The starting design was an antibody Fv set against a largely helical face of a DUF413 domain-containing protein from Hahella. All structures and binding effects described here were computed, and none was measured.

Target sequence: MNQKDFASSKVFYDNKNFPRGFARSGIFARKEAELIERNGFAYQELTNGNREPSTDAETRFVKVMNGEEPIQTEHEKVWLKYLKHIGTRRVAYTTGMAFAMSDMSDSTDLDTD

Starting design: VH: QVQLVQSGAEVKKPGSSVKVSCKASGGKFHGINASWVRQAPGQGLEYLGYIIGNLELQNYNEKFKGRVTITADKSTSTAYMELSSLRSEDTAVYYCARVRIIGTGFGLQMDVWGQGTMVTVSS VL: DVVMTQSPLSLPVTLGQPASISCRSSQSLQDDDGDTYLNWFQQRPGQSPRRLIYKASNRASGVPDRFSGSGSGTDFTLKISRVEAEDVGVYYCMQSLEDPHTFGQGTKLEIK

This is the structural model for those sequences.
Amino acid sequence: MNQKDFASSKVFYDNKNFPRGFARSGIFARKEAELIERNGFAYQELTNGNREPSTDAETRFVKVMNGEEPIQTEHEKVWLKYLKHIGTRRVAYTTGMAFAMSDMSDSTDLDTD
Amino acid sequence: QVQLVQSGAEVKKPGSSVKVSCKASGGKFHGINASWVRQAPGQGLEYLGYIIGNLELQNYNEKFKGRVTITADKSTSTAYMELSSLRSEDTAVYYCARVRIIGTGFGLQMDVWGQGTMVTVSS
Amino acid sequence: DVVMTQSPLSLPVTLGQPASISCRSSQSLQDDDGDTYLNWFQQRPGQSPRRLIYKASNRASGVPDRFSGSGSGTDFTLKISRVEAEDVGVYYCMQSLEDPHTFGQGTKLEIK
Repeated sequence: MNQKDFASSKVFYDNKNFPRGFARSGIFARKEAELIERNGFAYQELTNGNREPSTDAETRFVKVMNGEEPIQTEHEKVWLKYLKHIGTRRVAYTTGMAFAMSDMSDSTDLDTD
Repeated sequence: QVQLVQSGAEVKKPGSSVKVSCKASGGKFHGINASWVRQAPGQGLEYLGYIIGNLELQNYNEKFKGRVTITADKSTSTAYMELSSLRSEDTAVYYCARVRIIGTGFGLQMDVWGQGTMVTVSS
Repeated sequence: DVVMTQSPLSLPVTLGQPASISCRSSQSLQDDDGDTYLNWFQQRPGQSPRRLIYKASNRASGVPDRFSGSGSGTDFTLKISRVEAEDVGVYYCMQSLEDPHTFGQGTKLEIK
């Protein structure tokens, strides 16, 4: 709705973790994939501090990424879902398969609400 | 503006466990993203592990695997670190620090540190 | 584990003079997007550590502009343009690109 919120200069891809794209991953619904593709570069820049938030929605988003606010918006939900998937894979790689495989089986729906 | 307040100093016997708390204040009521670091007397800093509370993900320094457990209680905005099977070389100040989520790395920008908790392990 | 090596480990400095602390990593700290996960912390006597620099060169909020970070790849430097009495303490570099996160040994800055 708000065109200025999470404006991104380019389409977001992650060919390393999602070589077939987000929509074909089995992780994201079509609307979620479209949201990440359209806004994911902005989400990434806000999360890593390369961009300062310039709207209220962006300011809140950064606070959620820092654990200071509860998850509420679709921007926050989809980006945290992405981060959980990547983080679960990283932990699995470093700690062994058995523990991480248990977490992966439940990680596709971290917080739908 | 955010402050991290840790539980008080502890004196423990070898073989026992210690659980240090770290409470965030300044308006938070969900998920704590925290890292734990210790410092033995006169020594440098040593990383123990982290928790990303909103993602229910933990990672531990392999050196401490099996003895360190890091948890978070979202309802109280409190992170915990428990170290078991204590030894005299575990005598140190234990710090918590708030961390930012960084994309693929989950790297640490430890932006706020707690005051530290002295844990002394002696017979 | 990524090894972080600081030099010098002890740095006596005259008030008002510049100081420079080196940190070297055993592997590149740059990610695929070009960001560098090298951090600097200050620990004043009797205090907890305080963030000075993140991502190699970004000064944290509230840190005086006499502090600066530079470097890339594996070689990094923290500079203090003019040392003040309040700058006494131990300085640590830390990498946060790879697990486990690792610190340098520390550099103790003292006033001569």

Residues were numbered sequentially along each chain. Heavy-chain Leu55, Ile101 and Phe106 gathered around target Leu83, while heavy-chain Arg98 formed a salt bridge with target Glu68. Light-chain Asp99 paired with target Arg90, and other light-chain residues hydrogen-bonded to target Gln44, Asn48 and Asn50. Each mutant was built on and compared with the reference, the best design up to that point.

The first replacement was heavy-chain Gly107 to Arg, at a CDR-H3 position with no steady target contact. Predicted affinity rose, and the mutant became the reference. Heavy-chain Arg100 gained a hydrogen bond to target Asn66, but other contacts disappeared, and the new arginine sat near the like charge of target Arg90. The contacts did not explain the gain.

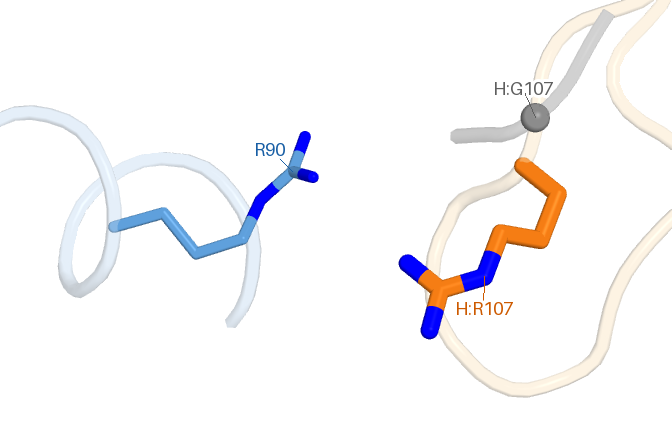
Heavy-chain Gly107 to Arg beside target Arg90, with the old residue gray, the new one orange and the target blue. Dashes in these pictures mark polar contacts in a single prediction; the text goes by what most predictions agree on, which may be fewer bonds.

Heavy-chain Ile101, which rested against target Thr47 and Leu83 and made a backbone hydrogen bond with Met65, was changed to Leu. This was predicted to impair binding, so Ile stayed. Leucine only grazed those residues, suggesting that side-chain shape mattered here as well as hydrophobicity.

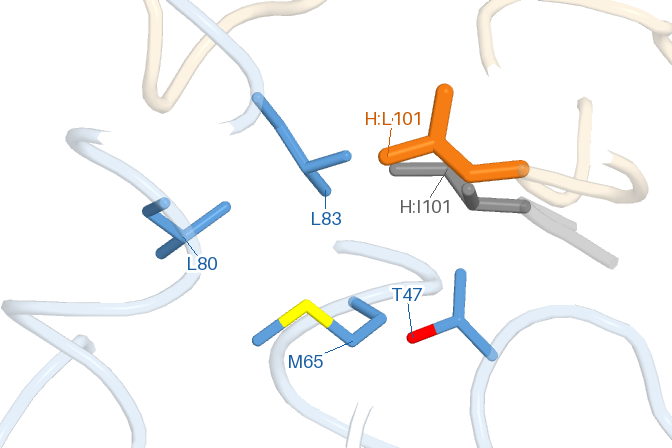
Heavy-chain Ile101 to Leu among target Thr47, Met65, Leu80 and Leu83.

The next mutant combined heavy-chain Lys28 to Thr and His30 to Ser in CDR-H1, Asn54 to Val in CDR-H2, and Gly103 to Ala in CDR-H3. Lys28 had contacted target Glu68 and Glu69, His30 target Gly67, and Asn54 target Glu69 and Ile71; Gly103 had brushed target Thr47 and Asn48. Predicted binding was much stronger, and all four were kept. Ala103 packed against target Thr47 and Trp79 and bonded through its backbone to Asn48, while Val54 met target Leu80. Ser30 still bonded to target Gly67, and Thr28 lacked the old salt bridge to target Glu69. Better nonpolar packing probably helped, though this mutant could not separate the contributions.

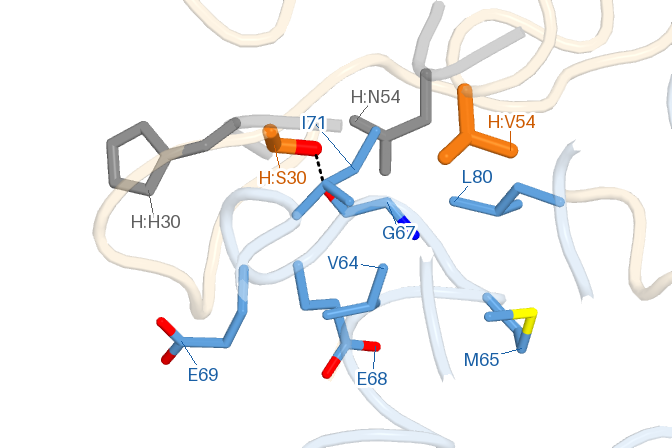
Heavy-chain Asn54 to Val and His30 to Ser, with target Gly67, Glu69, Ile71 and Leu80.

Heavy-chain Gly31 to Asp came with light-chain Ser96 to Asn and Leu97 to Phe in CDR-L3. The backbones of Gly31 and Leu97 had bonded to target Gly67 and Arg90, respectively; Ser96 had no lasting contact. The predicted effect was positive, making this the reference. Contacts at all three positions were unchanged. Heavy-chain Ser30 gained a backbone bond to target Gly67, but other contacts were lost, leaving the cause unclear.

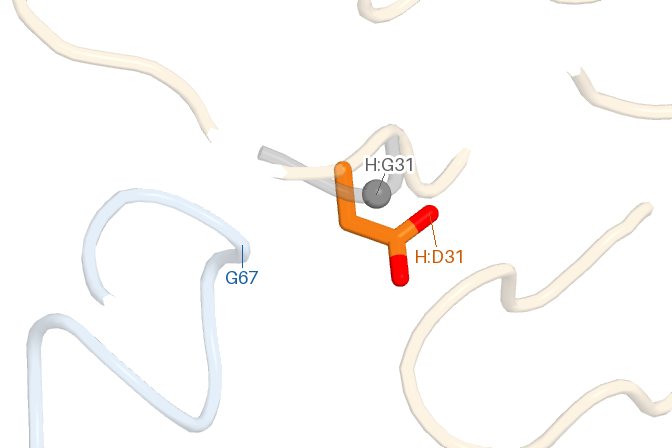
Heavy-chain Gly31 to Asp beside target Gly67.

Heavy-chain Ala103, then nestled against target Gln44, Thr47 and Trp79, was returned to Gly. Predicted affinity fell sharply, and Ala was retained. Glycine kept the backbone bond to target Asn48 but lost the packing. This isolated replacement suggested that the methyl group filled a small niche, and perhaps also steadied the loop.

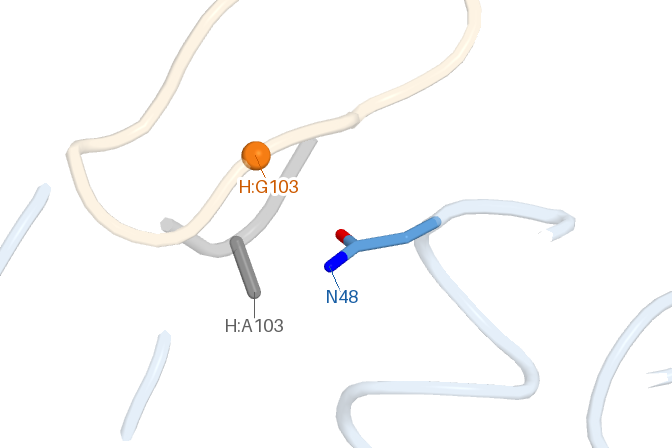
Heavy-chain Ala103 to Gly near target Asn48, with the old binder laid onto the new pose.

Light-chain Glu98, in only glancing contact with target Arg90, became Gln. Predicted binding was about the same, and the reference stood. Glutamine was equally peripheral, so the negative charge apparently contributed little here.

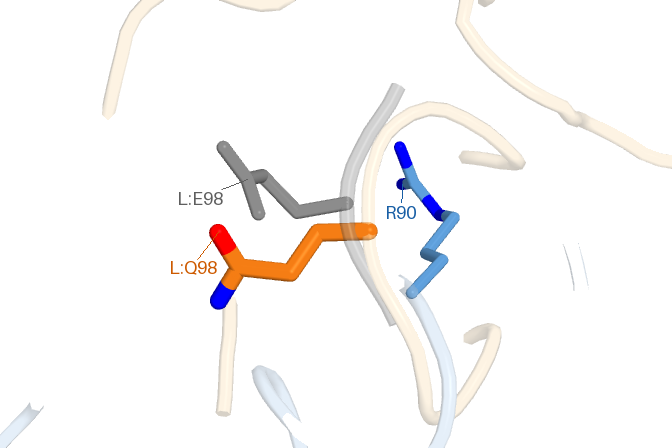
Light-chain Glu98 to Gln beside target Arg90.

Heavy-chain Asp31 to Gln, Val54 to Trp and Leu55 to Glu were tried together. Asp31 had bonded to target Gly67, Val54 had touched target Leu80, and Leu55 had covered target Leu80, Leu83 and Lys84. The set was predicted to diminish binding greatly and was dropped. Gln31 added hydrogen bonds and Trp54 reached target Ile71, but Glu55, while forming a salt bridge with target Lys84, left both leucines. Placing a charge on that hydrophobic patch was a plausible cause, though not an isolated one.

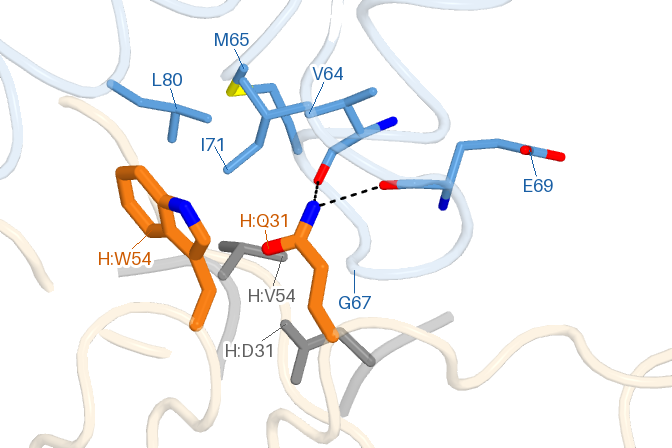
Heavy-chain Asp31 to Gln and Val54 to Trp, with target Val64, Gly67, Glu69, Ile71 and Leu80.

Another mutant joined heavy-chain Ile101 to Ala and Arg107 to Gly with light-chain Asp99 to Asn. Ile101 had lain against target Thr47 and Leu83, Arg107 had been near target Arg90, and Asp99 had engaged target Arg90 and Thr94. Predicted binding was far weaker, and none was kept. The pose shifted, Ala101 contacted target Met65 instead, and neither Gly107 nor Asn99 held a steady contact. Lost packing and the lost salt bridge could both have contributed.

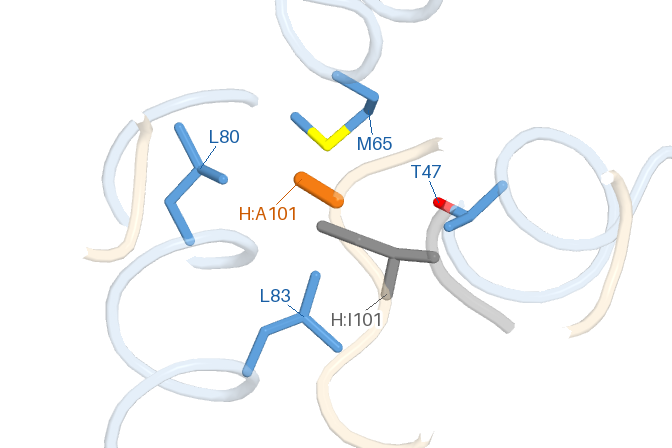
Heavy-chain Ile101 to Ala among target Thr47, Met65, Leu80 and Leu83.

Heavy-chain Gln58 to Glu and Ile102 to His accompanied light-chain Phe97 to Leu. Gln58 had skimmed target Val91 and Ile102 target Asn48, while the Phe97 backbone had bonded to target Arg90. The predicted effect was strongly negative, so the reference held. His102 packed against target Asn48, but Glu58 and Leu97 made no steady contact, and heavy-chain Gly105 also lost its bond to target Arg90. A looser hold on that arginine may have mattered, although Leu97 had bonded to it in earlier designs.

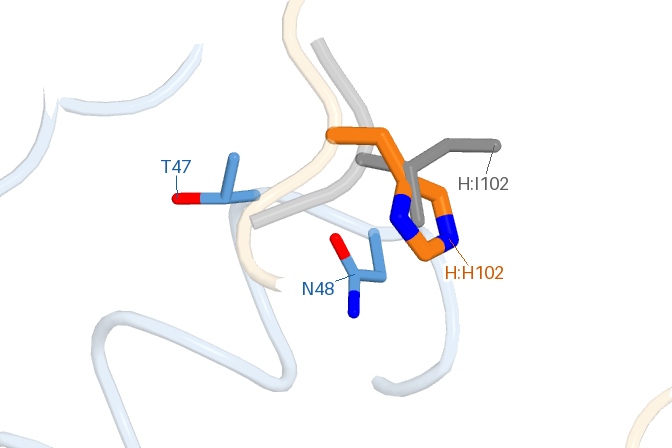
Heavy-chain Ile102 to His beside target Thr47 and Asn48.

In CDR-H2, heavy-chain Glu56, which scarcely reached target Lys84, was replaced by Ala. Predicted affinity was essentially unchanged, and Glu stayed. The alanine backbone bonded to target Lys84, while hydrogen bonds to target Thr94 and Asn66 lapsed elsewhere. The acidic side chain seemed dispensable.

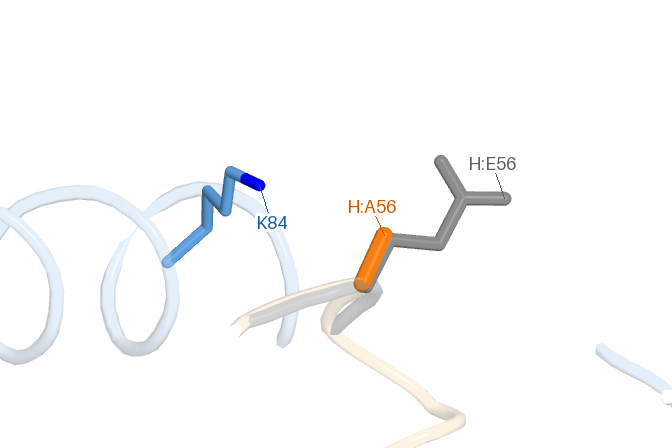
Heavy-chain Glu56 to Ala beside target Lys84.

Heavy-chain Arg100 to Tyr altered a CDR-H3 residue that hydrogen-bonded to target Asn66. The predicted effect was about neutral, and the replacement was not adopted. Tyrosine leaned on the same asparagine, whose backbone gained a bond from heavy-chain Arg98, possibly compensating for the lost one.

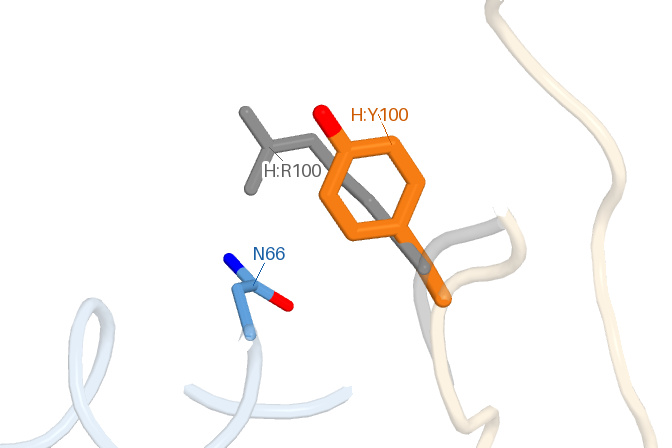
Heavy-chain Arg100 to Tyr beside target Asn66.

Heavy-chain Phe106, which lay across target Ile86, Gly87 and Arg90, was changed to Asn. This was predicted to impair binding severely, so Phe remained. Asparagine touched only target Arg90, without the former backbone bond. The pose moved, and CDR-H2 lost its packing against target Val91. A small polar group probably could not replace a broad ring lying on the helix, where glycine left room for close approach.

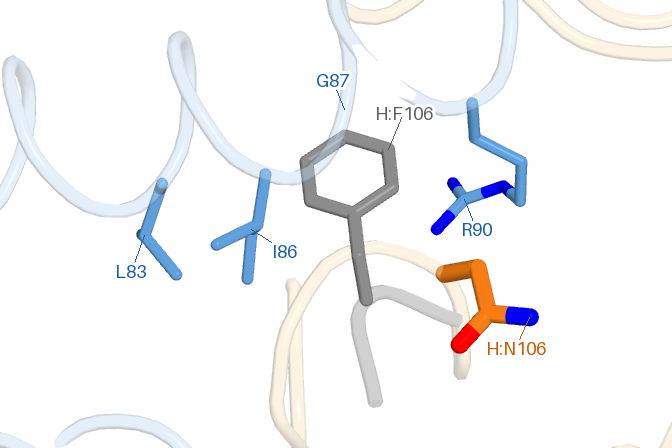
Heavy-chain Phe106 to Asn with target Leu83, Ile86, Gly87 and Arg90.

Heavy-chain Tyr50 to Arg changed a CDR-H2 residue at the fringe of target Val91. Predicted affinity fell steeply, and the mutant was set aside. Arginine found no steady partner, and heavy-chain Leu57 and Asn59 both came off target Val91. Tyrosine may have supported these neighbors despite its own slight contact.

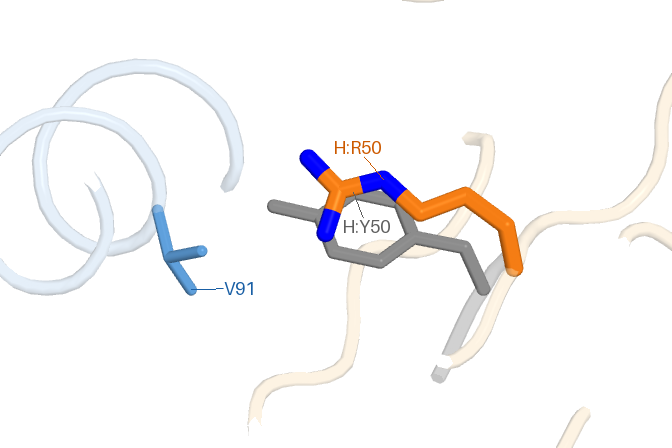
Heavy-chain Tyr50 to Arg near target Val91.

Heavy-chain Leu57 to Ile and Phe106 to Pro were combined with light-chain Asp99 to Lys. Leu57 had touched target Gly87 and Val91, Phe106 target Ile86, Gly87 and Arg90, and Asp99 target Arg90 and Thr94. Predicted binding was much weaker, leaving the reference in place. In a shifted pose, Ile57 met target Lys84, Gly87 and Thr88, Pro106 grazed target Asp109 and Leu110, and Lys99 paired with target Asp109. Removing the ring while reversing a charge likely undid the grip around target Arg90.

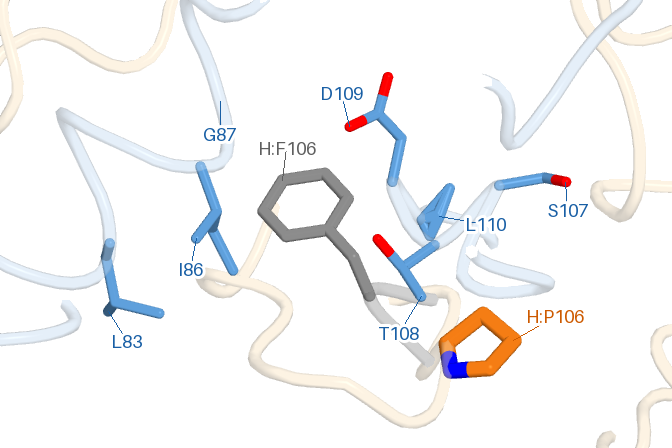
Heavy-chain Phe106 to Pro with target Ile86, Gly87, Asp109 and Leu110.

Within CDR-H3, heavy-chain Arg100 to Gln, Ile102 to Gln and Phe106 to Tyr were made together. Arg100 had bonded to target Asn66, Ile102 had brushed target Asn48, and Phe106 had covered target Ile86, Gly87 and Arg90. The combination was predicted to diminish binding greatly and was not kept. Both glutamines made only faint contact, and Tyr106 lost the packing against target Ile86 and the backbone bond to Arg90. The added hydroxyl may have displaced the ring, but its effect was not isolated.

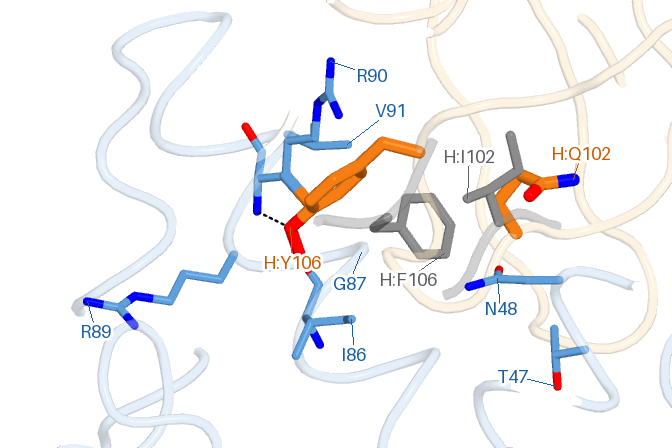
Heavy-chain Phe106 to Tyr and Ile102 to Gln, with target Thr47, Asn48, Ile86, Gly87 and Arg90.

The best design overall was the fourth mutant. It carried heavy-chain Thr28, Ser30, Asp31, Val54, Ala103 and Arg107, with light-chain Asn96 and Phe97. Its predicted binding was far stronger than that of the starting design, and its interface was modelled with confidence.

Final design: VH: QVQLVQSGAEVKKPGSSVKVSCKASGGTFSDINASWVRQAPGQGLEYLGYIIGVLELQNYNEKFKGRVTITADKSTSTAYMELSSLRSEDTAVYYCARVRIIATGFRLQMDVWGQGTMVTVSS VL: DVVMTQSPLSLPVTLGQPASISCRSSQSLQDDDGDTYLNWFQQRPGQSPRRLIYKASNRASGVPDRFSGSGSGTDFTLKISRVEAEDVGVYYCMQNFEDPHTFGQGTKLEIK

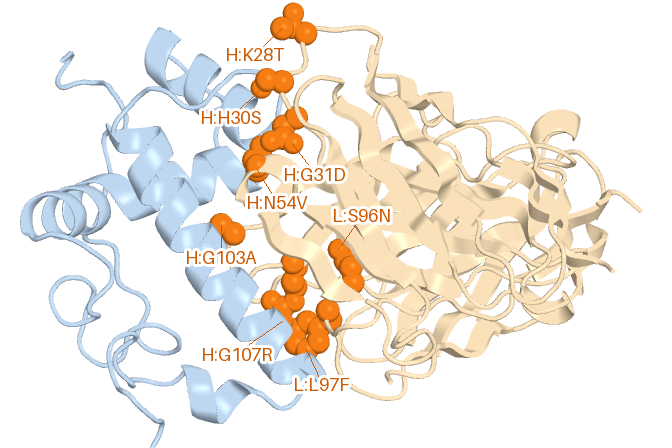
The final complex, with the target pale blue, the binder pale orange and side chains that differ from the start as orange spheres.

Taken together, the predictions favored close nonpolar packing on the target helices. Single replacements supported heavy-chain Ala103 as a small filler beside target Thr47 and Trp79, beta-branched Ile101 against target Leu83, aromatic Phe106 over target Ile86 and Gly87, and Tyr50 as a likely support for CDR-H2. Combined replacements pointed less firmly to hydrophobic heavy-chain Val54 and Leu55 near target Leu80, and to acidic light-chain Asp99 and backbone hydrogen bonds around target Arg90. Heavy-chain Glu56 and Arg100 and light-chain Glu98 each tolerated an uncharged replacement. The predictions argued against shrinking or reshaping the packed side chains, putting polar groups on the hydrophobic patch, or giving up the salt bridge to target Arg90.